How can a small protein grip a surface where greasy side chains lie among acidic ones? On this bacterial BrnT family toxin, a binder has to cover methionines and aromatic rings while leaving nearby carboxylates with water or a polar partner.

The target's sequence is: MFEWNEDKRGLSLKKHGIDFRDAVEIFETDYLCLSGRSEIEIREIAVGYLNGSYLAVVFTMRGDVIRIITVRKARQDERKAYDAYVARRDTKDEEPNRLGPRQGGAGS

The starting design, an 86-residue minibinder, is: SREIERQIEEAARRHGVSLDDLRRYYEEARRNILSRPVPEGERLSRAFKVTLGGRDFLLMLYYFRAKGGPTEIRRVPLVAKPPRRQ

All structures and binding outcomes here are computed predictions, with no measured affinities behind them. Each step makes a pair of swaps in the parent sequence, meaning the best design so far, and is judged against it.

What happens when the starting binder takes p.Tyr25Val and p.Leu78Arg? The pair is predicted to be harmless but no improvement, so the parent sequence stays. Binder Tyr25, in the second helix, rests against target Leu99 and Gly100, while Leu78, in the fourth strand, hydrogen bonds through its backbone to target Asp64. Neither replacement holds a lasting contact. The binder adopts a different pose, which may offset those losses.

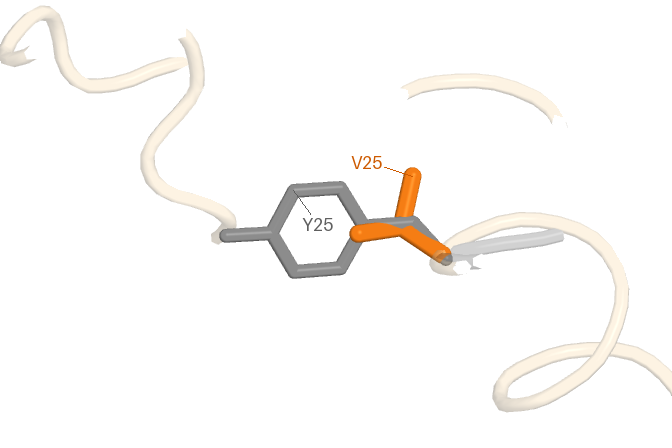
In this view of p.Tyr25Val, with the old binder laid onto the new pose, the old side chain is gray and the new orange, while target residues, blue in close-ups, are too distant to appear. Each close-up shows one of several predicted models, with close polar atoms joined by dashes; the description keeps to bonds found in a majority of the models.

How does the binder fare with p.Pro37Phe and p.Ala47Ser? These swaps are predicted to be helpful, and both are carried forward. In a binder loop, Phe37 reaches target Arg88, where proline had no regular partner. In the first strand, Ser47 keeps alanine's contacts with target Phe27 and Tyr31, adding a hydrogen bond to Tyr31 and a backbone bond to target Asn97, which binder Arg46 releases. Either the ring's broad surface or serine's added polarity could account for the gain.

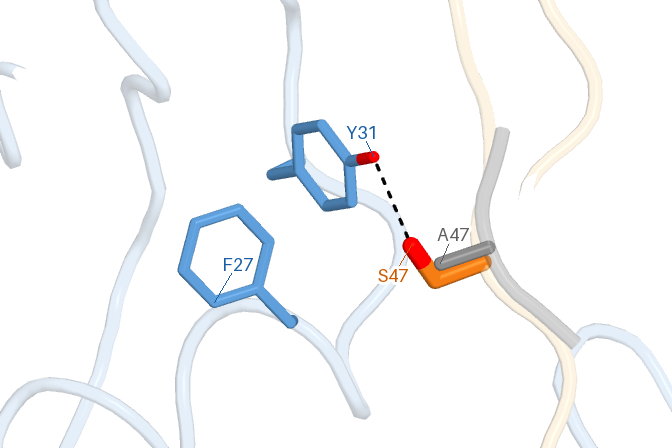
The swap p.Ala47Ser is shown beside target Phe27 and Tyr31.

What follows from p.Leu44Ala and p.Arg46Lys, both in the first strand? The step is predicted to be helpful and supplies the new parent sequence. Binder Leu44 only grazes target Leu32 and Cys33, and alanine still brushes Cys33. Lys46 retains arginine's positive charge, its salt bridge to target Asp30 and its hydrogen bond to the backbone of target Pro96. Elsewhere, binder Arg36 gains a hydrogen bond to target Tyr85, and binder Leu58 leaves target Phe2. These modest differences do not clearly explain the improvement.

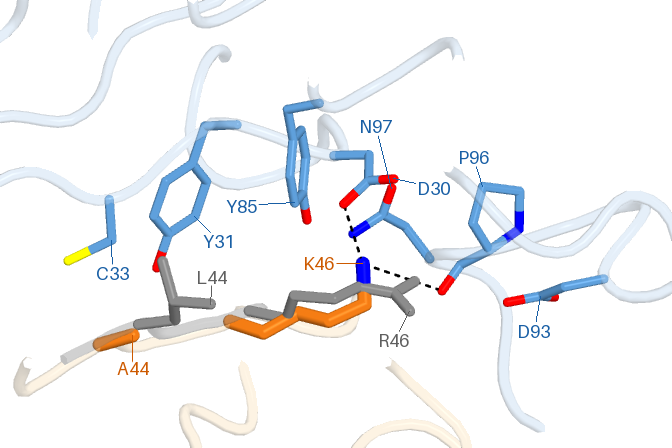
Target Asp30, Cys33, Tyr85 and Pro96 are among the residues around p.Arg46Lys and p.Leu44Ala.

Where do p.Glu28Ile and p.Leu59Phe leave the design? It stays about level: the swaps are predicted to be harmless and are not kept. Binder Glu28, in the second helix, lies against target Leu99 and hydrogen bonds to the backbone of target Gly100. Isoleucine preserves only the nonpolar contact, suggesting that the bond is dispensable here. Binder position 59, in the second strand, makes no sustained contact with either side chain.

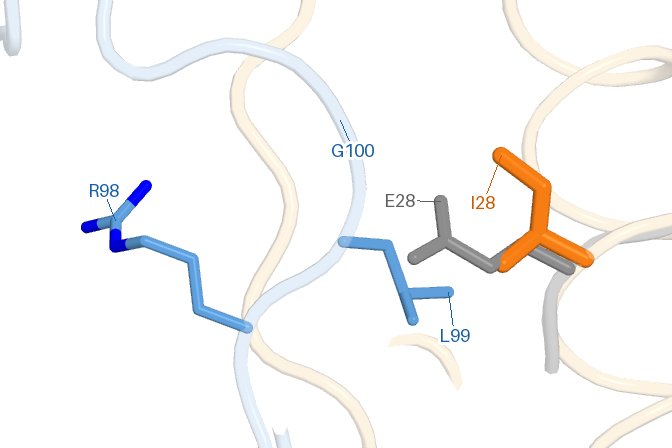
The swap p.Glu28Ile appears with target Arg98, Leu99 and Gly100.

What is the effect of p.Tyr25Met with p.Lys49His? This combination is predicted to be harmful, and the parent sequence stands. Binder Met25 keeps tyrosine's contact with target Leu99 but trades target Pro101 for Gly100. In the first strand, Lys49 only skims target Glu28, Asn97 and Leu99, whereas histidine pairs its backbone with Asn97 and Leu99 and both touches and hydrogen bonds to target Arg98. The richer contacts leave the decline unexplained.

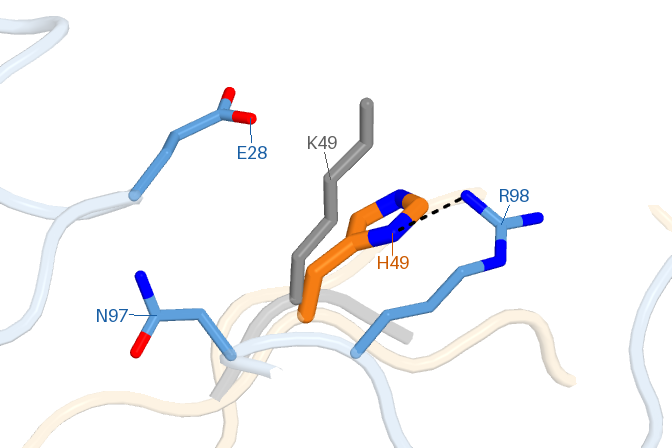
Target Glu28, Asn97 and Arg98 are drawn around p.Lys49His.

How do p.Arg36Ala and p.Lys46Tyr change the outlook? They are predicted to be very harmful and are discarded. Binder Arg36, in a loop, and Lys46 both form salt bridges with target Asp30. Ala36 gives up its bridge and the bond to target Tyr85, merely brushing target Arg89. Tyr46 hydrogen bonds to Asp30 and lies against it and target Asn97, but brings no charge. The pose shifts, and leaving that aspartate without a positive partner is a plausible cause of the loss.

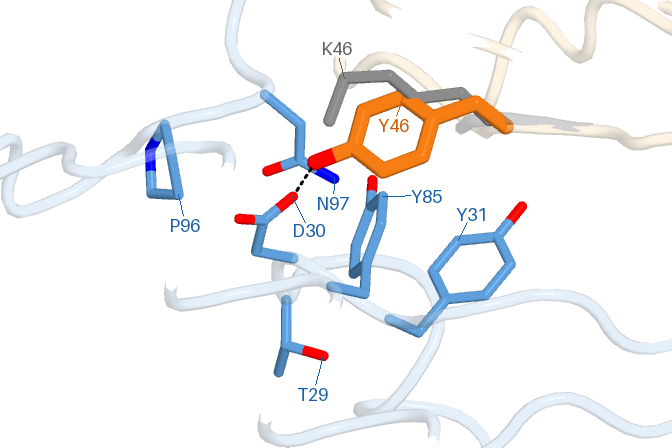
The swap p.Lys46Tyr is seen near target Asp30, Tyr85, Pro96 and Asn97.

What comes of the neighboring swaps p.Ser47Ala and p.Phe48Asn? Together they are predicted to be harmless, with no gain to displace the parent sequence. Binder Ala47 still sits against target Phe27 and Tyr31 but lacks serine's hydrogen bond. Asn48 loses phenylalanine's contacts with target Asn97 and Leu99. The binder shifts and its Leu58 meets target Phe2, which may compensate.

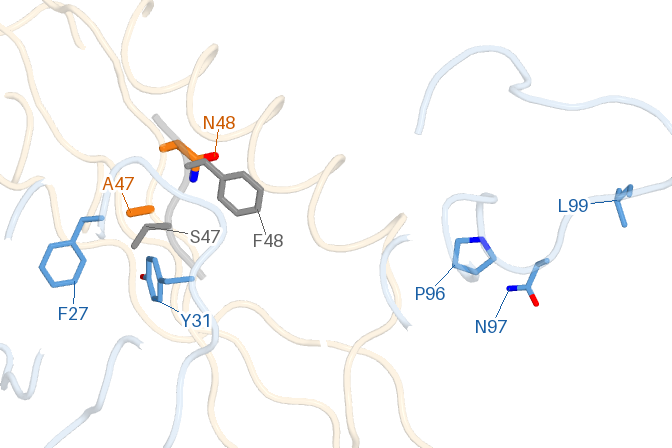
Both p.Ser47Ala and p.Phe48Asn are shown with target Phe27, Tyr31, Asn97 and Leu99.

How does the design respond to p.Glu28Gln and p.Val79Met? The step is predicted to be strongly harmful, so neither swap survives. Binder Gln28 reproduces glutamate's contacts. In the fourth strand, Val79 nestles against target Met1 and Ile66, while the longer methionine touches target Asp64 and Ile66. Hydrogen bonds from binder His15 to target Asp64 and binder Tyr62 to target Glu44 disappear, as does binder Met60's contact with target Met61. Extra length at 79 may unsettle this region, although the charge lost at 28 could also matter.

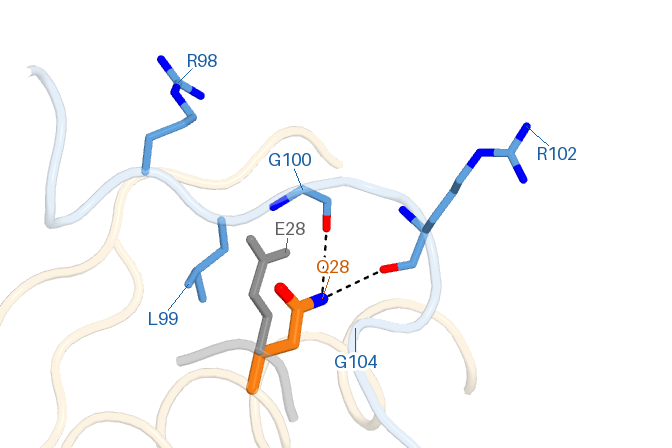
The swap p.Glu28Gln is pictured with target Arg98, Leu99, Gly100 and Arg102.

What do p.Ser35Lys and p.Ser45Phe bring? They are predicted to be helpful, and both enter the parent sequence. Binder position 35, in the second helix, has no stable contact before or after. In the first strand, Ser45 hydrogen bonds to target Tyr31, whereas phenylalanine spreads across target Glu44, Phe59 and Met61. Covering this largely nonpolar patch plausibly helps, though the swaps are not tested separately. Binder Arg43 also gains a backbone bond to target Ser35, and binder Lys49 a salt bridge to target Glu95. Meanwhile, binder Arg36 loses its bridge to target Asp30, and binder Tyr62 leaves target Glu44.

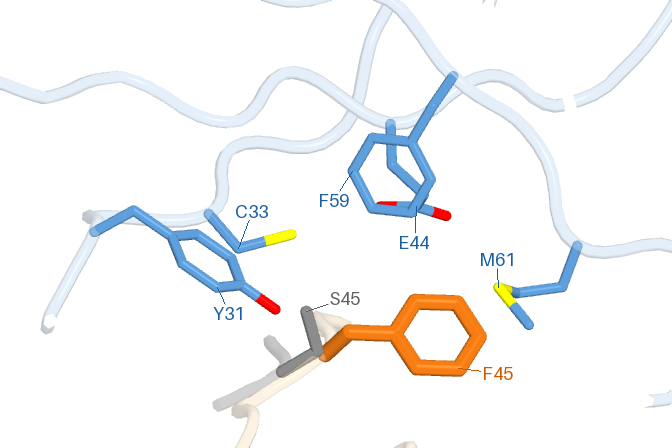
Target Tyr31, Glu44, Phe59 and Met61 frame p.Ser45Phe.

What results from p.Phe45Val with p.Val79Ile? The pair is predicted to be harmful and is dropped. Binder Val45 reaches only target Cys33, abandoning the patch that the ring covers. Ile79 keeps valine's partners and adds target Phe2 and Asp64. Binder Arg36 and Arg43 gain salt bridges, but Lys49 loses its own. The added contacts apparently cannot make up for what is given up.

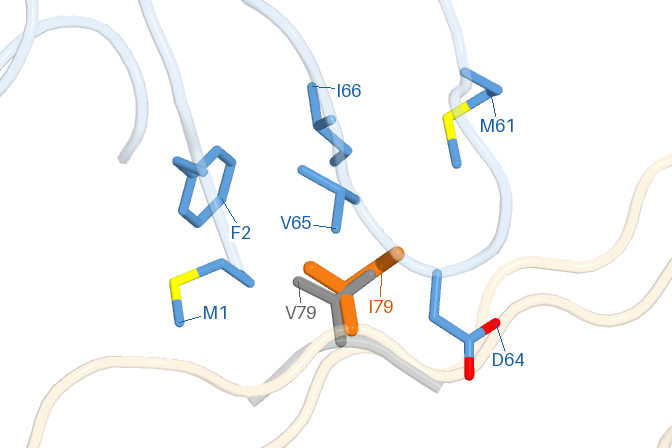
The swap p.Val79Ile is shown among target Met1, Phe2, Asp64 and Ile66.

How do p.Tyr25Arg and p.Phe45Ser perform? They are predicted to be harmful, leaving the parent sequence in place. Binder Arg25 scarcely reaches target Leu99 and Gly100, where tyrosine rests on Leu99. Ser45 recovers its hydrogen bond to target Tyr31 but gives up the ring's packing, and the pose shifts. Both swaps reduce nonpolar contact, so either may contribute.

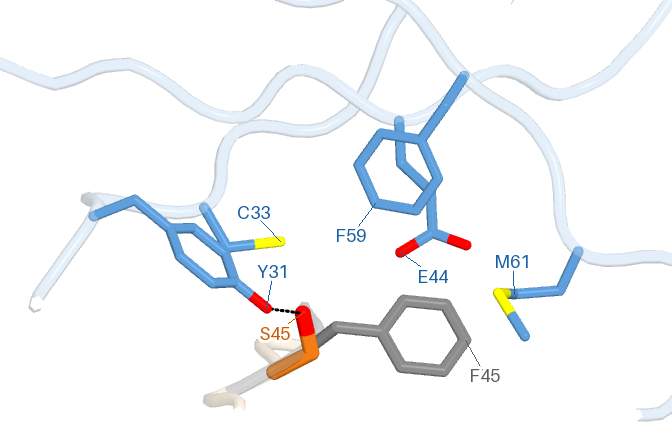
Target Tyr31, Glu44, Phe59 and Met61 accompany p.Phe45Ser.

What if the swaps are p.Tyr25Lys and p.Val79Phe? This step is predicted to be severely harmful and is rejected. Binder Lys25 lets go of target Leu99. Phe79 keeps target Met1 and Ile66 and extends to Met61, Asp64 and Val65, while binder His15 loses its bond to Asp64. That bond also vanishes with methionine at 79, suggesting that large side chains crowd this corner, though the lysine may share the blame.

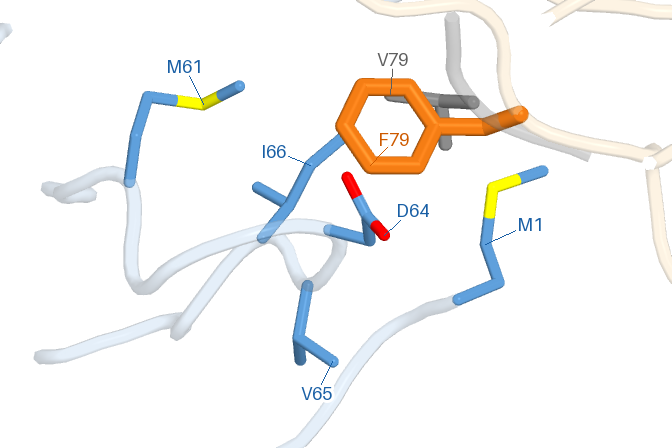
The swap p.Val79Phe appears beside target Met1, Met61, Asp64, Val65 and Ile66.

Where does p.Arg36Ala lead when paired with p.Met60Val? The result is predicted to be very harmful, and the parent sequence is retained. Binder Ala36 cannot supply arginine's hydrogen bond to target Tyr85. In the second strand, flexible Met60 reaches target Met61 and Ile66, but the shorter valine holds neither. The pose shifts, and either loss of reach could be responsible.

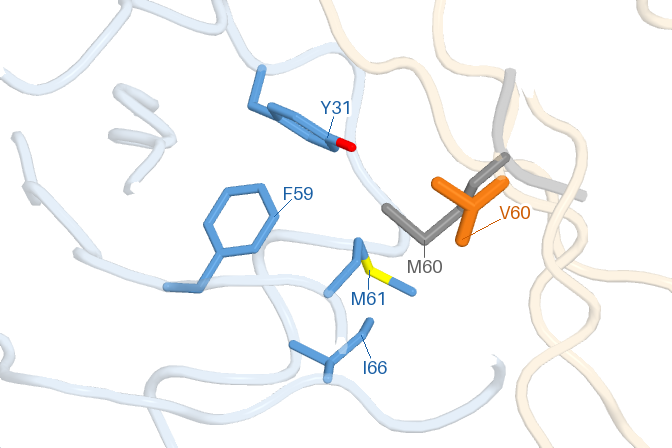
Target Tyr31, Phe59, Met61 and Ile66 are displayed with p.Met60Val.

How does the binder take p.Phe45Ile and p.Lys46Arg? These swaps are predicted to be strongly harmful and are set aside. Binder Ile45 touches target Cys33 and Glu44 but misses Phe59 and Met61. Arg46 keeps the salt bridge to target Asp30 and adds a hydrogen bond to target Asn97. The links from binder Arg43 to target Ser35 and binder Lys49 to target Glu95 are lost. A branched hydrocarbon may be a poor substitute for a flat ring, although arginine could carry its own cost.

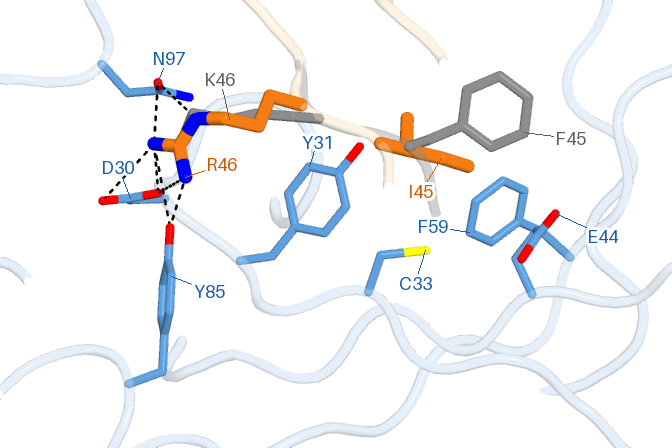
The swaps p.Phe45Ile and p.Lys46Arg are drawn with target Asp30, Cys33, Glu44, Phe59 and Asn97.

What is the verdict on p.Leu78Gly and p.Lys81Arg in the fourth strand? The step is predicted to be highly harmful, so nothing is carried forward. Binder Arg81 preserves lysine's packing and salt bridge with target Glu28. Gly78 loses the backbone bond to target Asp64 and only grazes it. Arginine at 78 loses that bond too without an overall penalty, so glycine's flexibility, which can loosen a strand, is a more plausible cause, though an effect at 81 remains possible.

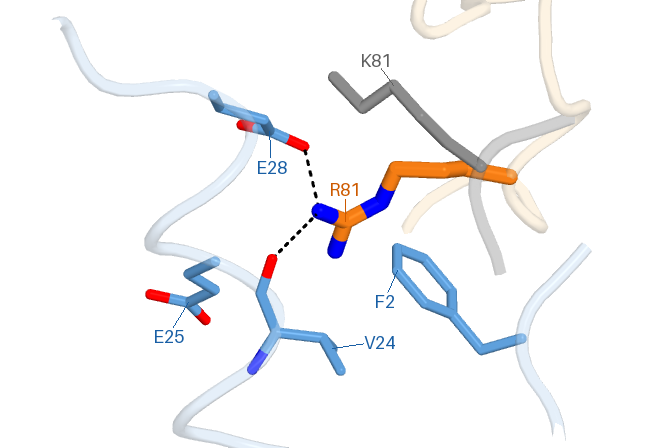
Target Phe2, Val24, Glu25 and Glu28 surround p.Lys81Arg.

What happens with p.Phe45Ile alongside p.Pro82Met? The pair is predicted to be harmful, and the parent sequence is unchanged. Binder Ile45 again trades target Phe59 and Met61 for Cys33, and the same Arg43 and Lys49 links disappear. In the binder's tail, Met82 touches target Met1 in place of proline's partner, target Phe2. The recurring losses point toward position 45 without isolating it.

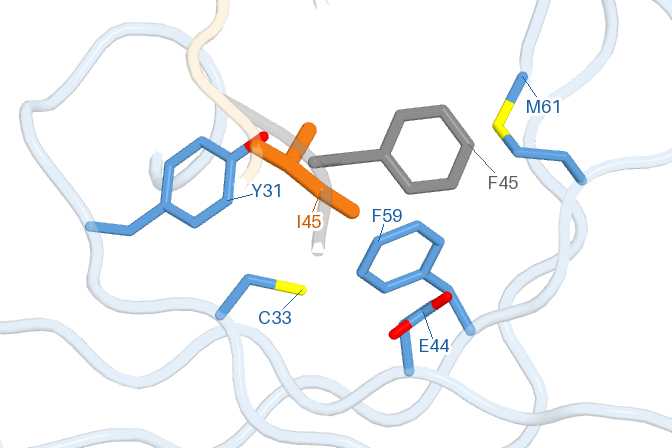
The swap p.Phe45Ile is shown with target Cys33, Glu44, Phe59 and Met61.

The best design overall carries p.Ser35Lys, p.Pro37Phe, p.Leu44Ala, p.Ser45Phe, p.Arg46Lys and p.Ala47Ser. It is predicted to be far better than the start, and its interface is modelled with confidence.

Its sequence is: SREIERQIEEAARRHGVSLDDLRRYYEEARRNILKRFVPEGERAFKSFKVTLGGRDFLLMLYYFRAKGGPTEIRRVPLVAKPPRRQ

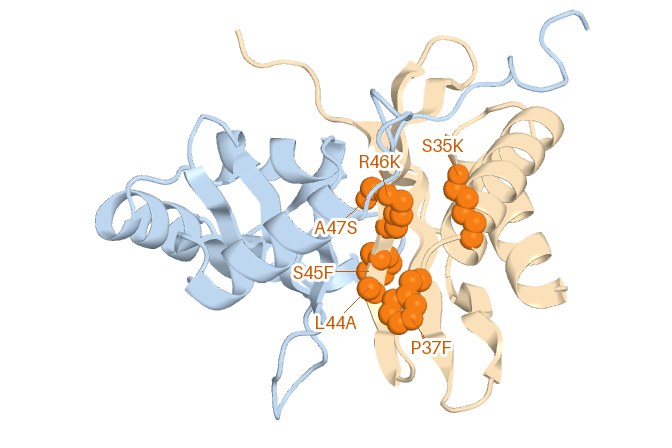
The whole final complex shows the target in pale blue and the binder in pale orange, with side chains that differ from the start as orange spheres.

For this target, the predictions favor a first strand with phenylalanine at binder position 45, covering target Glu44, Phe59 and Met61, and lysine at 46, facing target Asp30. Small residues at 44 and 47 fit alongside them. They also favor keeping binder Arg36 within reach of target Tyr85, binder Met60 against target Met61 and Ile66, and a compact valine at 79 against target Met1 and Ile66. Binder Lys49 and Lys81 complement target Glu95 and Glu28. Because the swaps come in pairs, each individual preference is an inference.

The predictions discourage smaller side chains at binder positions 36, 45 and 60, loss of charge at 46, bulk at 79 and glycine at 78. Tyrosine is the safer choice at 25, although valine is tolerated in a different pose. Extra contacts alone are a poor guide, since several designs gain them and still fare worse.